Biochemist: The target is an FHA domain-containing protein from Inquilinus sp.

Target sequence: MGDRVQSIVIGRDERCDLIISSYFASRRHAVVEKRRDRFILTDESSNGTFVVPRQSAEIYLKRESLPLIGRGTISLGAAPGGDDAHTIDYAIGPPD

Starting nanobody, numbered sequentially: EVQLVESGGGLVQAGGSLRLSCVASGITSNLDNMAWYRQPPGNERDWVATILVVLAYYADSVKGRFTVSRDNAKNTLYLQMNSLEPEDTATYYCWDELRDIWGQGTLVTVSS

Predicted starting complex, target first:
């Protein structure tokens, strides 16, 4: 079951697995891949990807990869907290 | 056969909170691709929130107030609704995207 969802493609394109209607998002913006017991976020965009792990500083990815651990948010092409920020929550591991 | 049953709806004053549950029966795998929709009285069914494996995404109108979560051990999807407003009044439905199955709905009424 987890192997059928080996990757989640995020972007503006209607063929993405998660479609985000954001002006700053690329058609194919980022991919979250399951590799063994980890989820790896990879930015493939023009404007980059912002990750804010809970209780941690913001991380900016541009054509880079980041293992997702715990909980946090992902924003495509624009920093979170703006008027047009479309944030995606992630949650890995046991609940609080 | 998979069935989805929503519960937790009711009457609540503006500013209040409710937690909705969607219990799946007859399922043999995780609830990886699930969503909440709502249908306000006299209106079309609107998307509220989606959980996709480890990701969750929300309609702008509920972002920051609603939280979707899942307990695979109990085959249950949750929608925590905080800071409720009268415009949140609707029948709330859970949807299993992979199986294209809807629950019966649970009514939430938010009074001013």
């Amino acid at each position: 079951m987890g192997d059928r969802v080996q990757s989640i493609v995020i972007g503006r394109d209607e063929r993405c697995d998660l479609i985000i209607s954001s002006y700053f998002a690329s058609r194919r913006h980022a991919v979250v891949e399951k590799r063994r017991d980890r989820f790896i976020l990879t930015d493939e965009s023009s404007n980059g990807t912002f990750v804010v792990p809970r209780q941690s500083a913001e991380i900016y990815l541009k054509r880079e990869s980041l293992p997702l651990i715990g909980r946090g948010t992902i924003s495509l092409g624009a920093a979170p907290g703006g008027d047009d920020a479309h944030t995606i929550d992630y949650a890995i591991g046991p609940p609080d | 056969e998979v069935q989805l049953v929503e519960s937790g709806g009711g009457l609540v004053q503006a500013g209040g909170s409710l937690r909705l549950s969607c219990v799946a029966s007859g399922i043999t795998s995780n609830l990886d691709n699930m969503a909440w929709y709502r249908q306000p009285p006299g209106n079309e069914r609107d998307w509220v929130a989606t959980i996709l494996v480890v990701l969750a995404y929300y309609a702008d109108s509920v972002k920051g107030r609603f939280t979707v979560s899942r307990d695979n051990a109990k085959n249950t999807l949750y929608l925590q609704m905080n800071s409720l407003e009268p415009e949140d009044t609707a029948t709330y439905y859970c949807w299993d995207e992979l199986r294209d199955i809807w629950g019966q709905g649970t009514l939430v009424t938010v009074s001013s």

Structural biologist: Every structure and binding verdict here is computed, not measured.

Biochemist: The starting nanobody is our template. Its A56, in CDR2, forms a backbone hydrogen bond with target D89. Is A56N deleterious to binding?

Structural biologist: Yes, it is predicted to be severely deleterious. The bond survives and binder Y57 gains contact with target I88, so the contacts don't explain the loss. Perhaps asparagine, which seldom favors strands, suits this backbone pairing poorly.

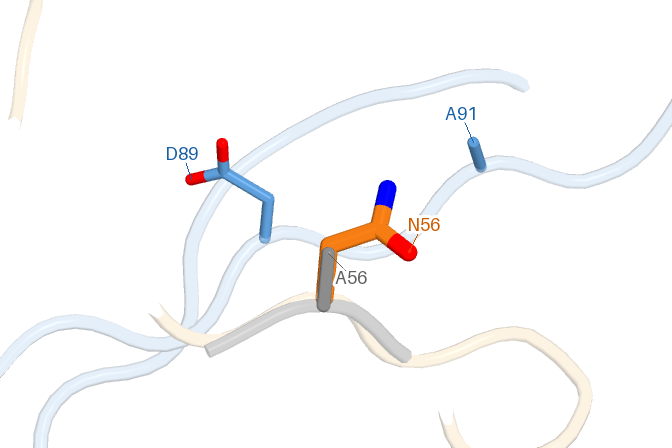
A56N beside target D89 and A91, with the old side chain gray, the new one orange and target residues blue. The close-ups each come from a single predicted structure, whose polar contacts are dashed; a bond that most other predictions lack is treated as absent in the text.

Biochemist: In CDR2, L52 rests on target I8 and D17, V53 on V5, I8 and F39, and L55 on I8, L18, I88 and Y90. Do L52E, V53D and L55V together make a better binder?

Structural biologist: No, a far worse one by prediction, with no reliable binding pose. Acidic groups probably suit this greasy surface badly, but no swap can be blamed individually.

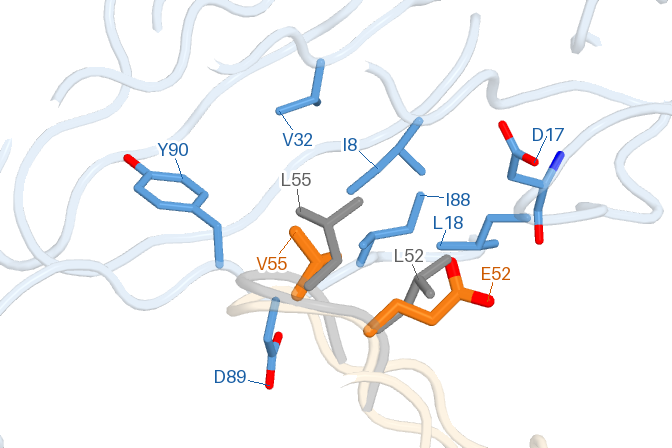
L55V and L52E overlaid on the earlier pose, near target I8, D17, L18 and I88.

Biochemist: Does V53T alone, against target V5, I8 and F39, strengthen the hold?

Structural biologist: No, predicted binding gets much weaker. Threonine only grazes those residues. It has nearly valine's shape, so the likely problem is a hydroxyl replacing a methyl among hydrophobic neighbors.

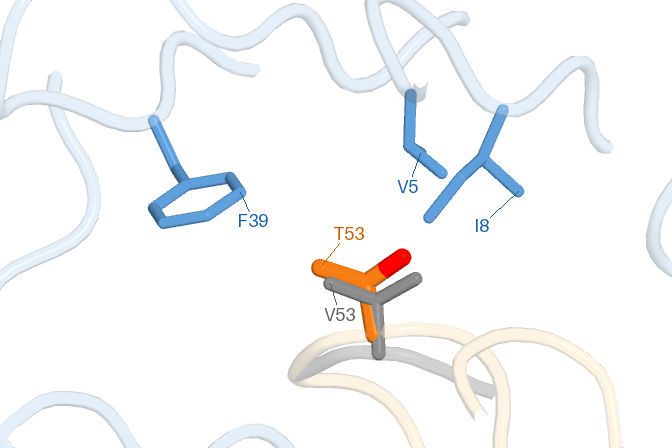
V53T with target V5, I8 and F39.

Biochemist: S29 in CDR1 brushes target M1, while Y57 in CDR2 lies against L18 and I20. Would you expect S29N with Y57H to destabilise the complex?

Structural biologist: No, the complex is likely stabilised, and this design becomes the template. N29 has no lasting contact, and H57 keeps I20. The smaller ring may fit better, though the swaps' contributions can't be separated.

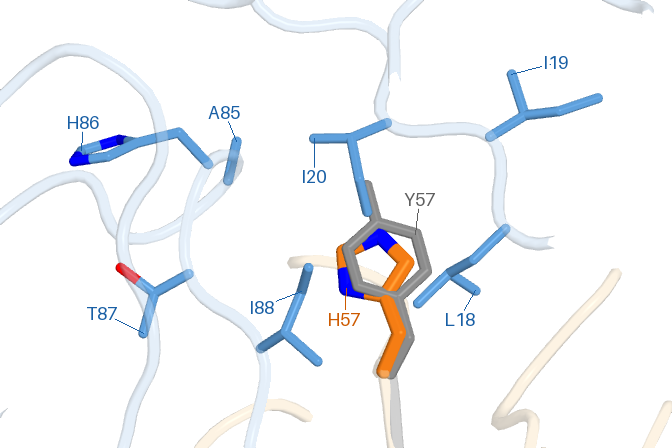
Y57H near target L18, I20 and I88.

Biochemist: L98, in CDR3, makes no stable contact with the target. Is L98Y likely to be harmful?

Structural biologist: No, likely neutral. Tyrosine doesn't engage the target either, so we keep leucine.

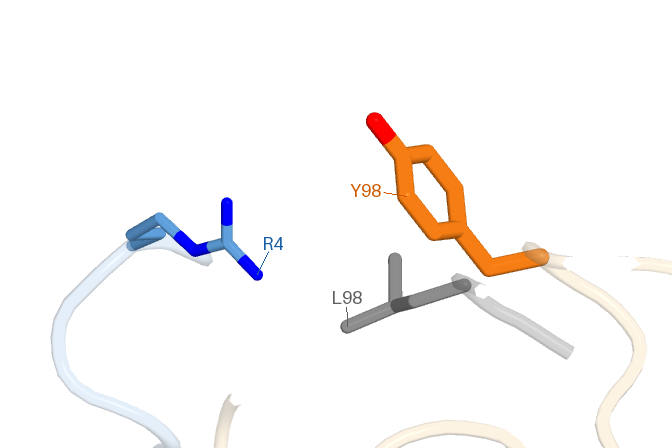
L98Y with target R4.

Biochemist: Binder L55 now nestles among target I8, I10, L18, I88 and Y90. Is L55R likely to make the binder stickier?

Structural biologist: No, likely far less sticky. No dependable pose emerges, presumably because burying a charge in this hydrophobic pocket is too costly.

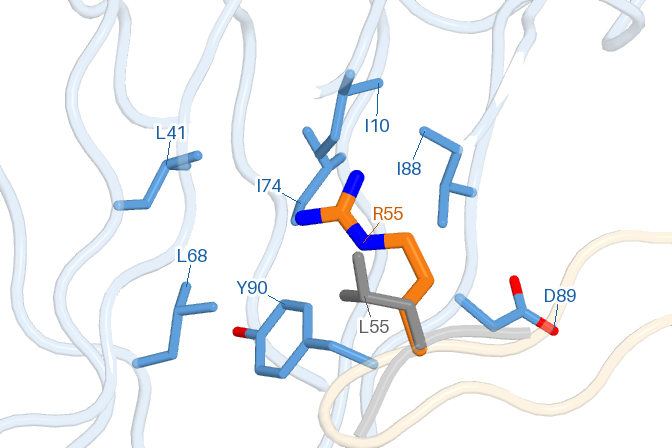
L55R overlaid on the earlier pose, near target I10, I88 and Y90.

Biochemist: R99 in CDR3 has no persistent partner on the target. Is R99I deleterious?

Structural biologist: No, it is predicted to be neutral. Isoleucine finds no partner either, which probably makes the lost charge unimportant. The template stands.

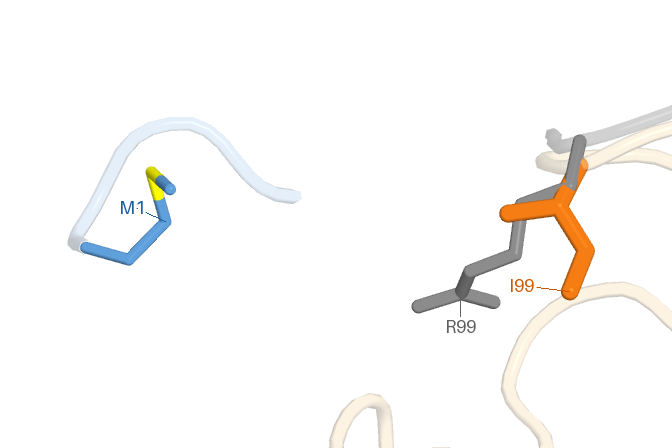
R99I with target M1.

Biochemist: Back at the binder's unengaged L98, does L98Q make a better binder?

Structural biologist: No, it's predicted to be no different, and isn't kept. Aliphatic, aromatic and polar residues all stay off the interface here.

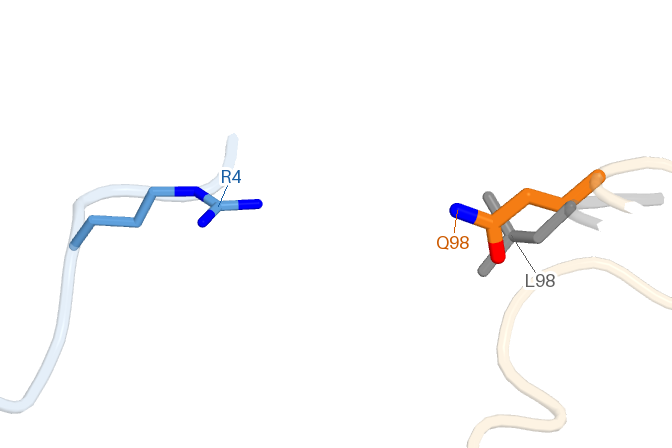
L98Q with target R4.

Biochemist: N33 in CDR1 grazes target V5, and Y58 in CDR2 grazes D89. Do N33A and Y58V strengthen the hold?

Structural biologist: No, modelled binding stays roughly where it was. Both light contacts vanish, while binder H57 gains a hydrogen bond to target T87's backbone. Those changes may be minor or may cancel; neither swap carries forward.

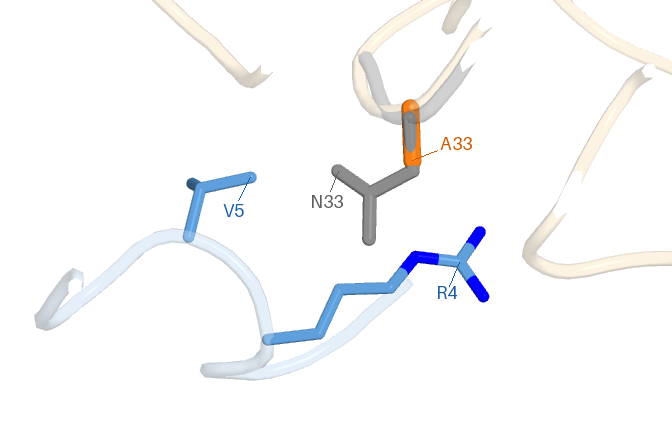
N33A near target R4 and V5.

Biochemist: Binder L52 now touches target I8, D17 and L18, whereas D32 in CDR1 and R99 have no firm contacts. Would you expect D32N, L52F and R99S together to destabilise the complex?

Structural biologist: Yes, it is likely heavily destabilised. F52 keeps I8 and D17 but loses L18, and N32 and S99 remain unengaged. A poorly fitting ring is plausible, but the other swaps may contribute.

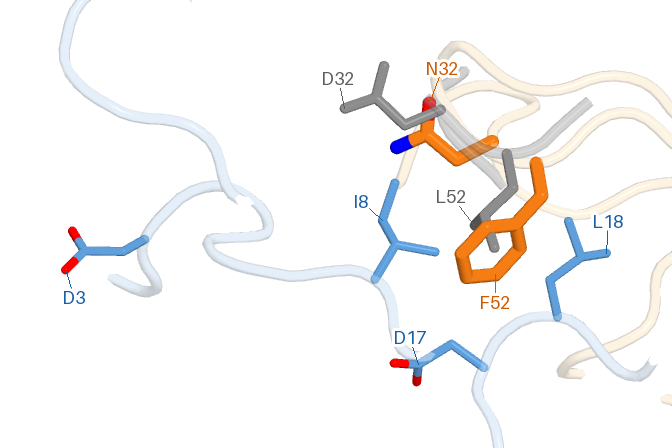
L52F and D32N with target D3, I8, D17 and L18.

Biochemist: Binder A56 still pairs with target D89 through its backbone. Is A56L likely to be harmful?

Structural biologist: No, likely beneficial, making this the template. Leucine keeps the bond and adds packing against D89, while binder L55 trades target Y90 for V32. Since similarly sized asparagine fared badly, nonpolar character probably matters more than bulk.

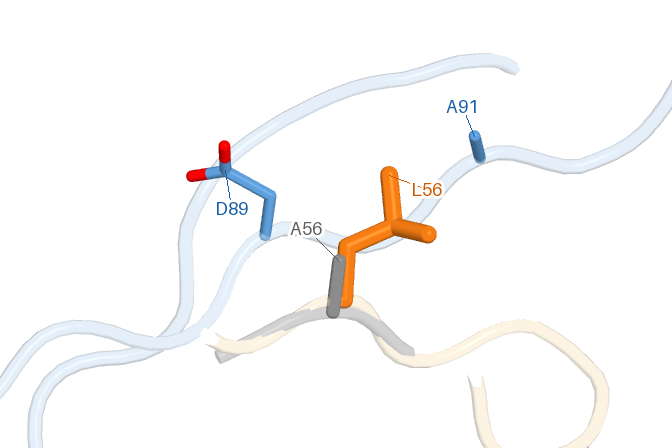
A56L beside target D89 and A91.

Biochemist: V54 in CDR2 leans on target F39 and I92, and its backbone hydrogen-bonds to A91. Is V54I likely to make the binder stickier?

Structural biologist: No, likely unchanged. Isoleucine makes the same contacts, so its extra carbon apparently adds little. Valine stays.

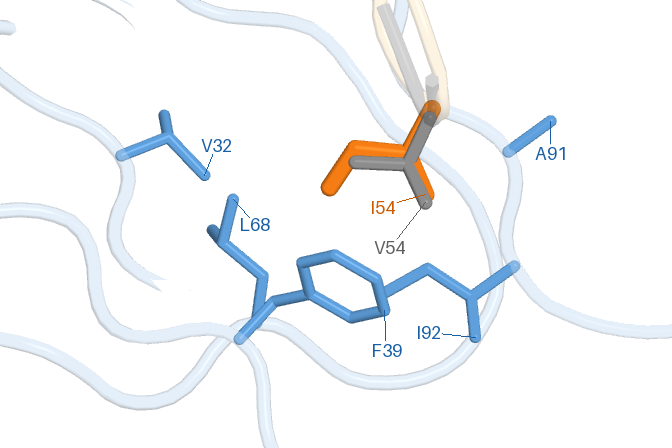
V54I near target F39, A91 and I92.

Biochemist: Now pair that V54I swap with N30P, at a CDR1 position with no regular target contact. Is the combination deleterious?

Structural biologist: No, the prediction is neutral, leaving the template unchanged. I54 preserves valine's contacts, and the loop seems to tolerate proline, which stays off the target.

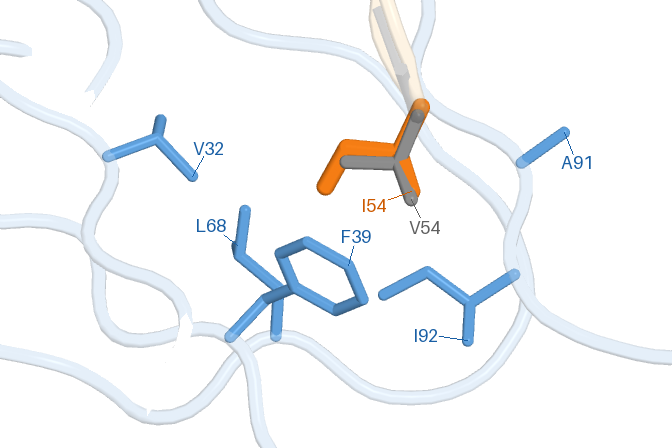
V54I with target V32, F39, L68, A91 and I92.

Biochemist: Binder L55 contacts target I8, I10, L18, V32 and I88, and L56 lies along D89. Do L55V and L56R make a better binder?

Structural biologist: No, a much worse one in the model. The shorter valine reaches only I8 and I88. R56 keeps the backbone bond but loses the packing and approaches target R71. An underfilled pocket and charge repulsion could both contribute.

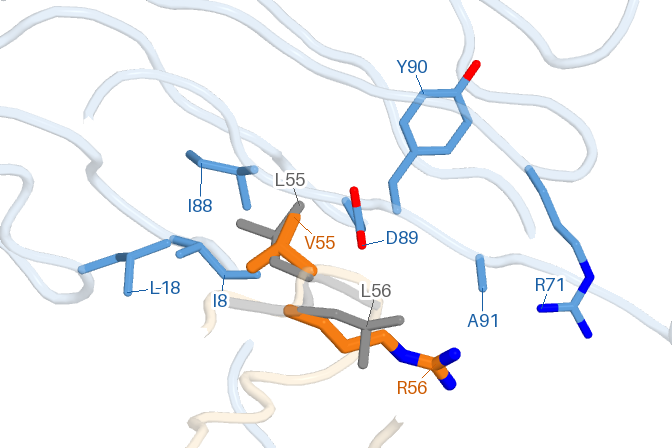
L55V and L56R near target I8, R71, I88 and D89.

Biochemist: N29 and L31 in CDR1 lack lasting contacts, and V54 still meets target F39, A91 and I92. Do N29D, L31S and V54I strengthen the hold?

Structural biologist: Yes, they strengthen predicted binding, and this becomes the template. D29 and S31 remain unengaged, I54 keeps the same partners, and binder H57 gains target I88. V54I alone was neutral, so the CDR1 swaps may help indirectly, though the contacts don't show how.

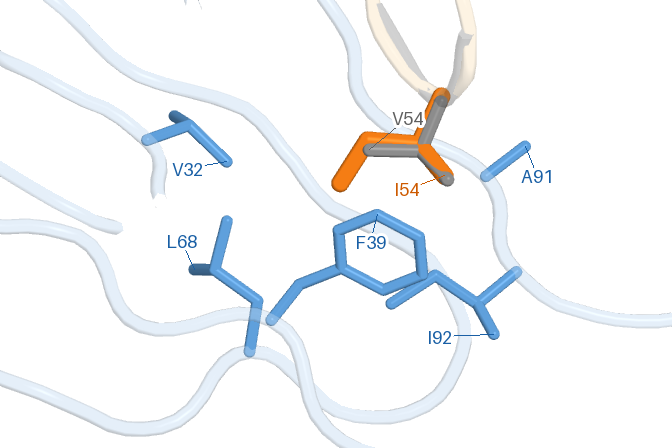
V54I among target residues including F39, A91 and I92.

Biochemist: T28 in CDR1 has no stable contact, and I54 sits against target F39 and I92. Would you expect T28L with I54V to destabilise the complex?

Structural biologist: Yes, it is likely destabilised. L28 gains nothing and V54 keeps isoleucine's contacts, but binder H57 loses target I88. That loss may matter, though I can't assign it to either swap.

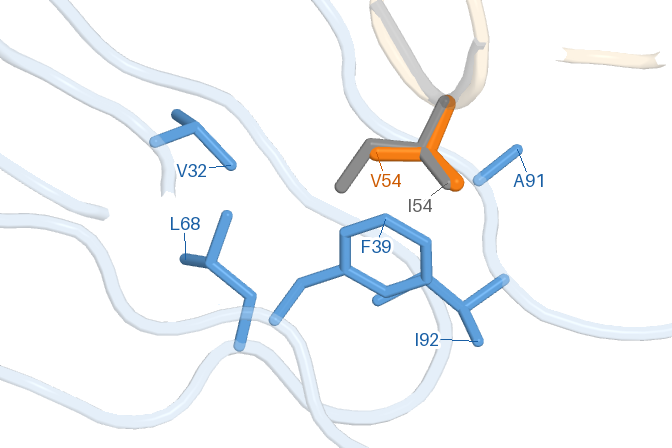
I54V near target F39, A91 and I92.

Biochemist: Which design is best overall?

Structural biologist: The template carrying S29D, L31S, V54I, A56L and Y57H relative to the start. It has a confidently modelled interface and is predicted to bind far better than the original.

Final sequence: EVQLVESGGGLVQAGGSLRLSCVASGITDNSDNMAWYRQPPGNERDWVATILVILLHYADSVKGRFTVSRDNAKNTLYLQMNSLEPEDTATYYCWDELRDIWGQGTLVTVSS

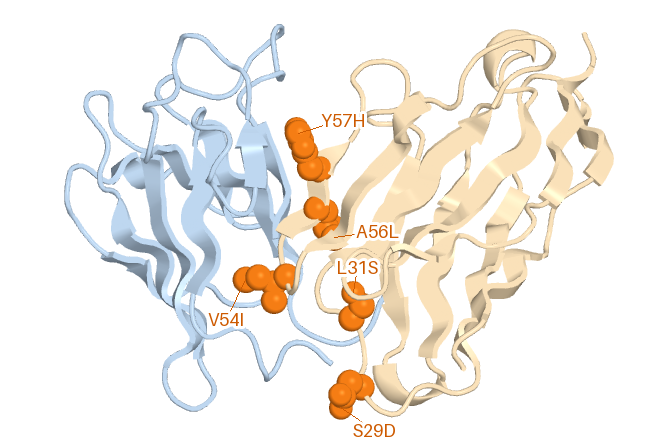
The final complex, with the target pale blue, the binder pale orange and side chains that differ from the start as orange spheres.

Biochemist: So what does this target want from a binder?

Structural biologist: The predictions favor a largely hydrophobic CDR2 running along a target strand, with binder 54 and 56 making backbone hydrogen bonds to target A91 and D89. They favor leucine at 55, reaching target I8, I10, L18, V32 and I88, and nonpolar valine at 53 against I8 and F39. Position 54 accepts valine or isoleucine, and 56 prefers leucine. The best design also has leucine at 52, by target I8 and D17, and histidine at 57, over L18, I20 and I88.

At the margins, binder D32 touches target V5, framework K63 hydrogen-bonds to the backbone of target D84 and T87, and framework S69 meets target P95. Binder 98 and 99 appear tolerant.

The predictions argue against a polar residue at binder 53, a charge at 55 and asparagine at 56. Less certainly, because these came with other swaps, they disfavor glutamate or phenylalanine at 52, a shorter side chain at 55, and arginine at 56 near target R71.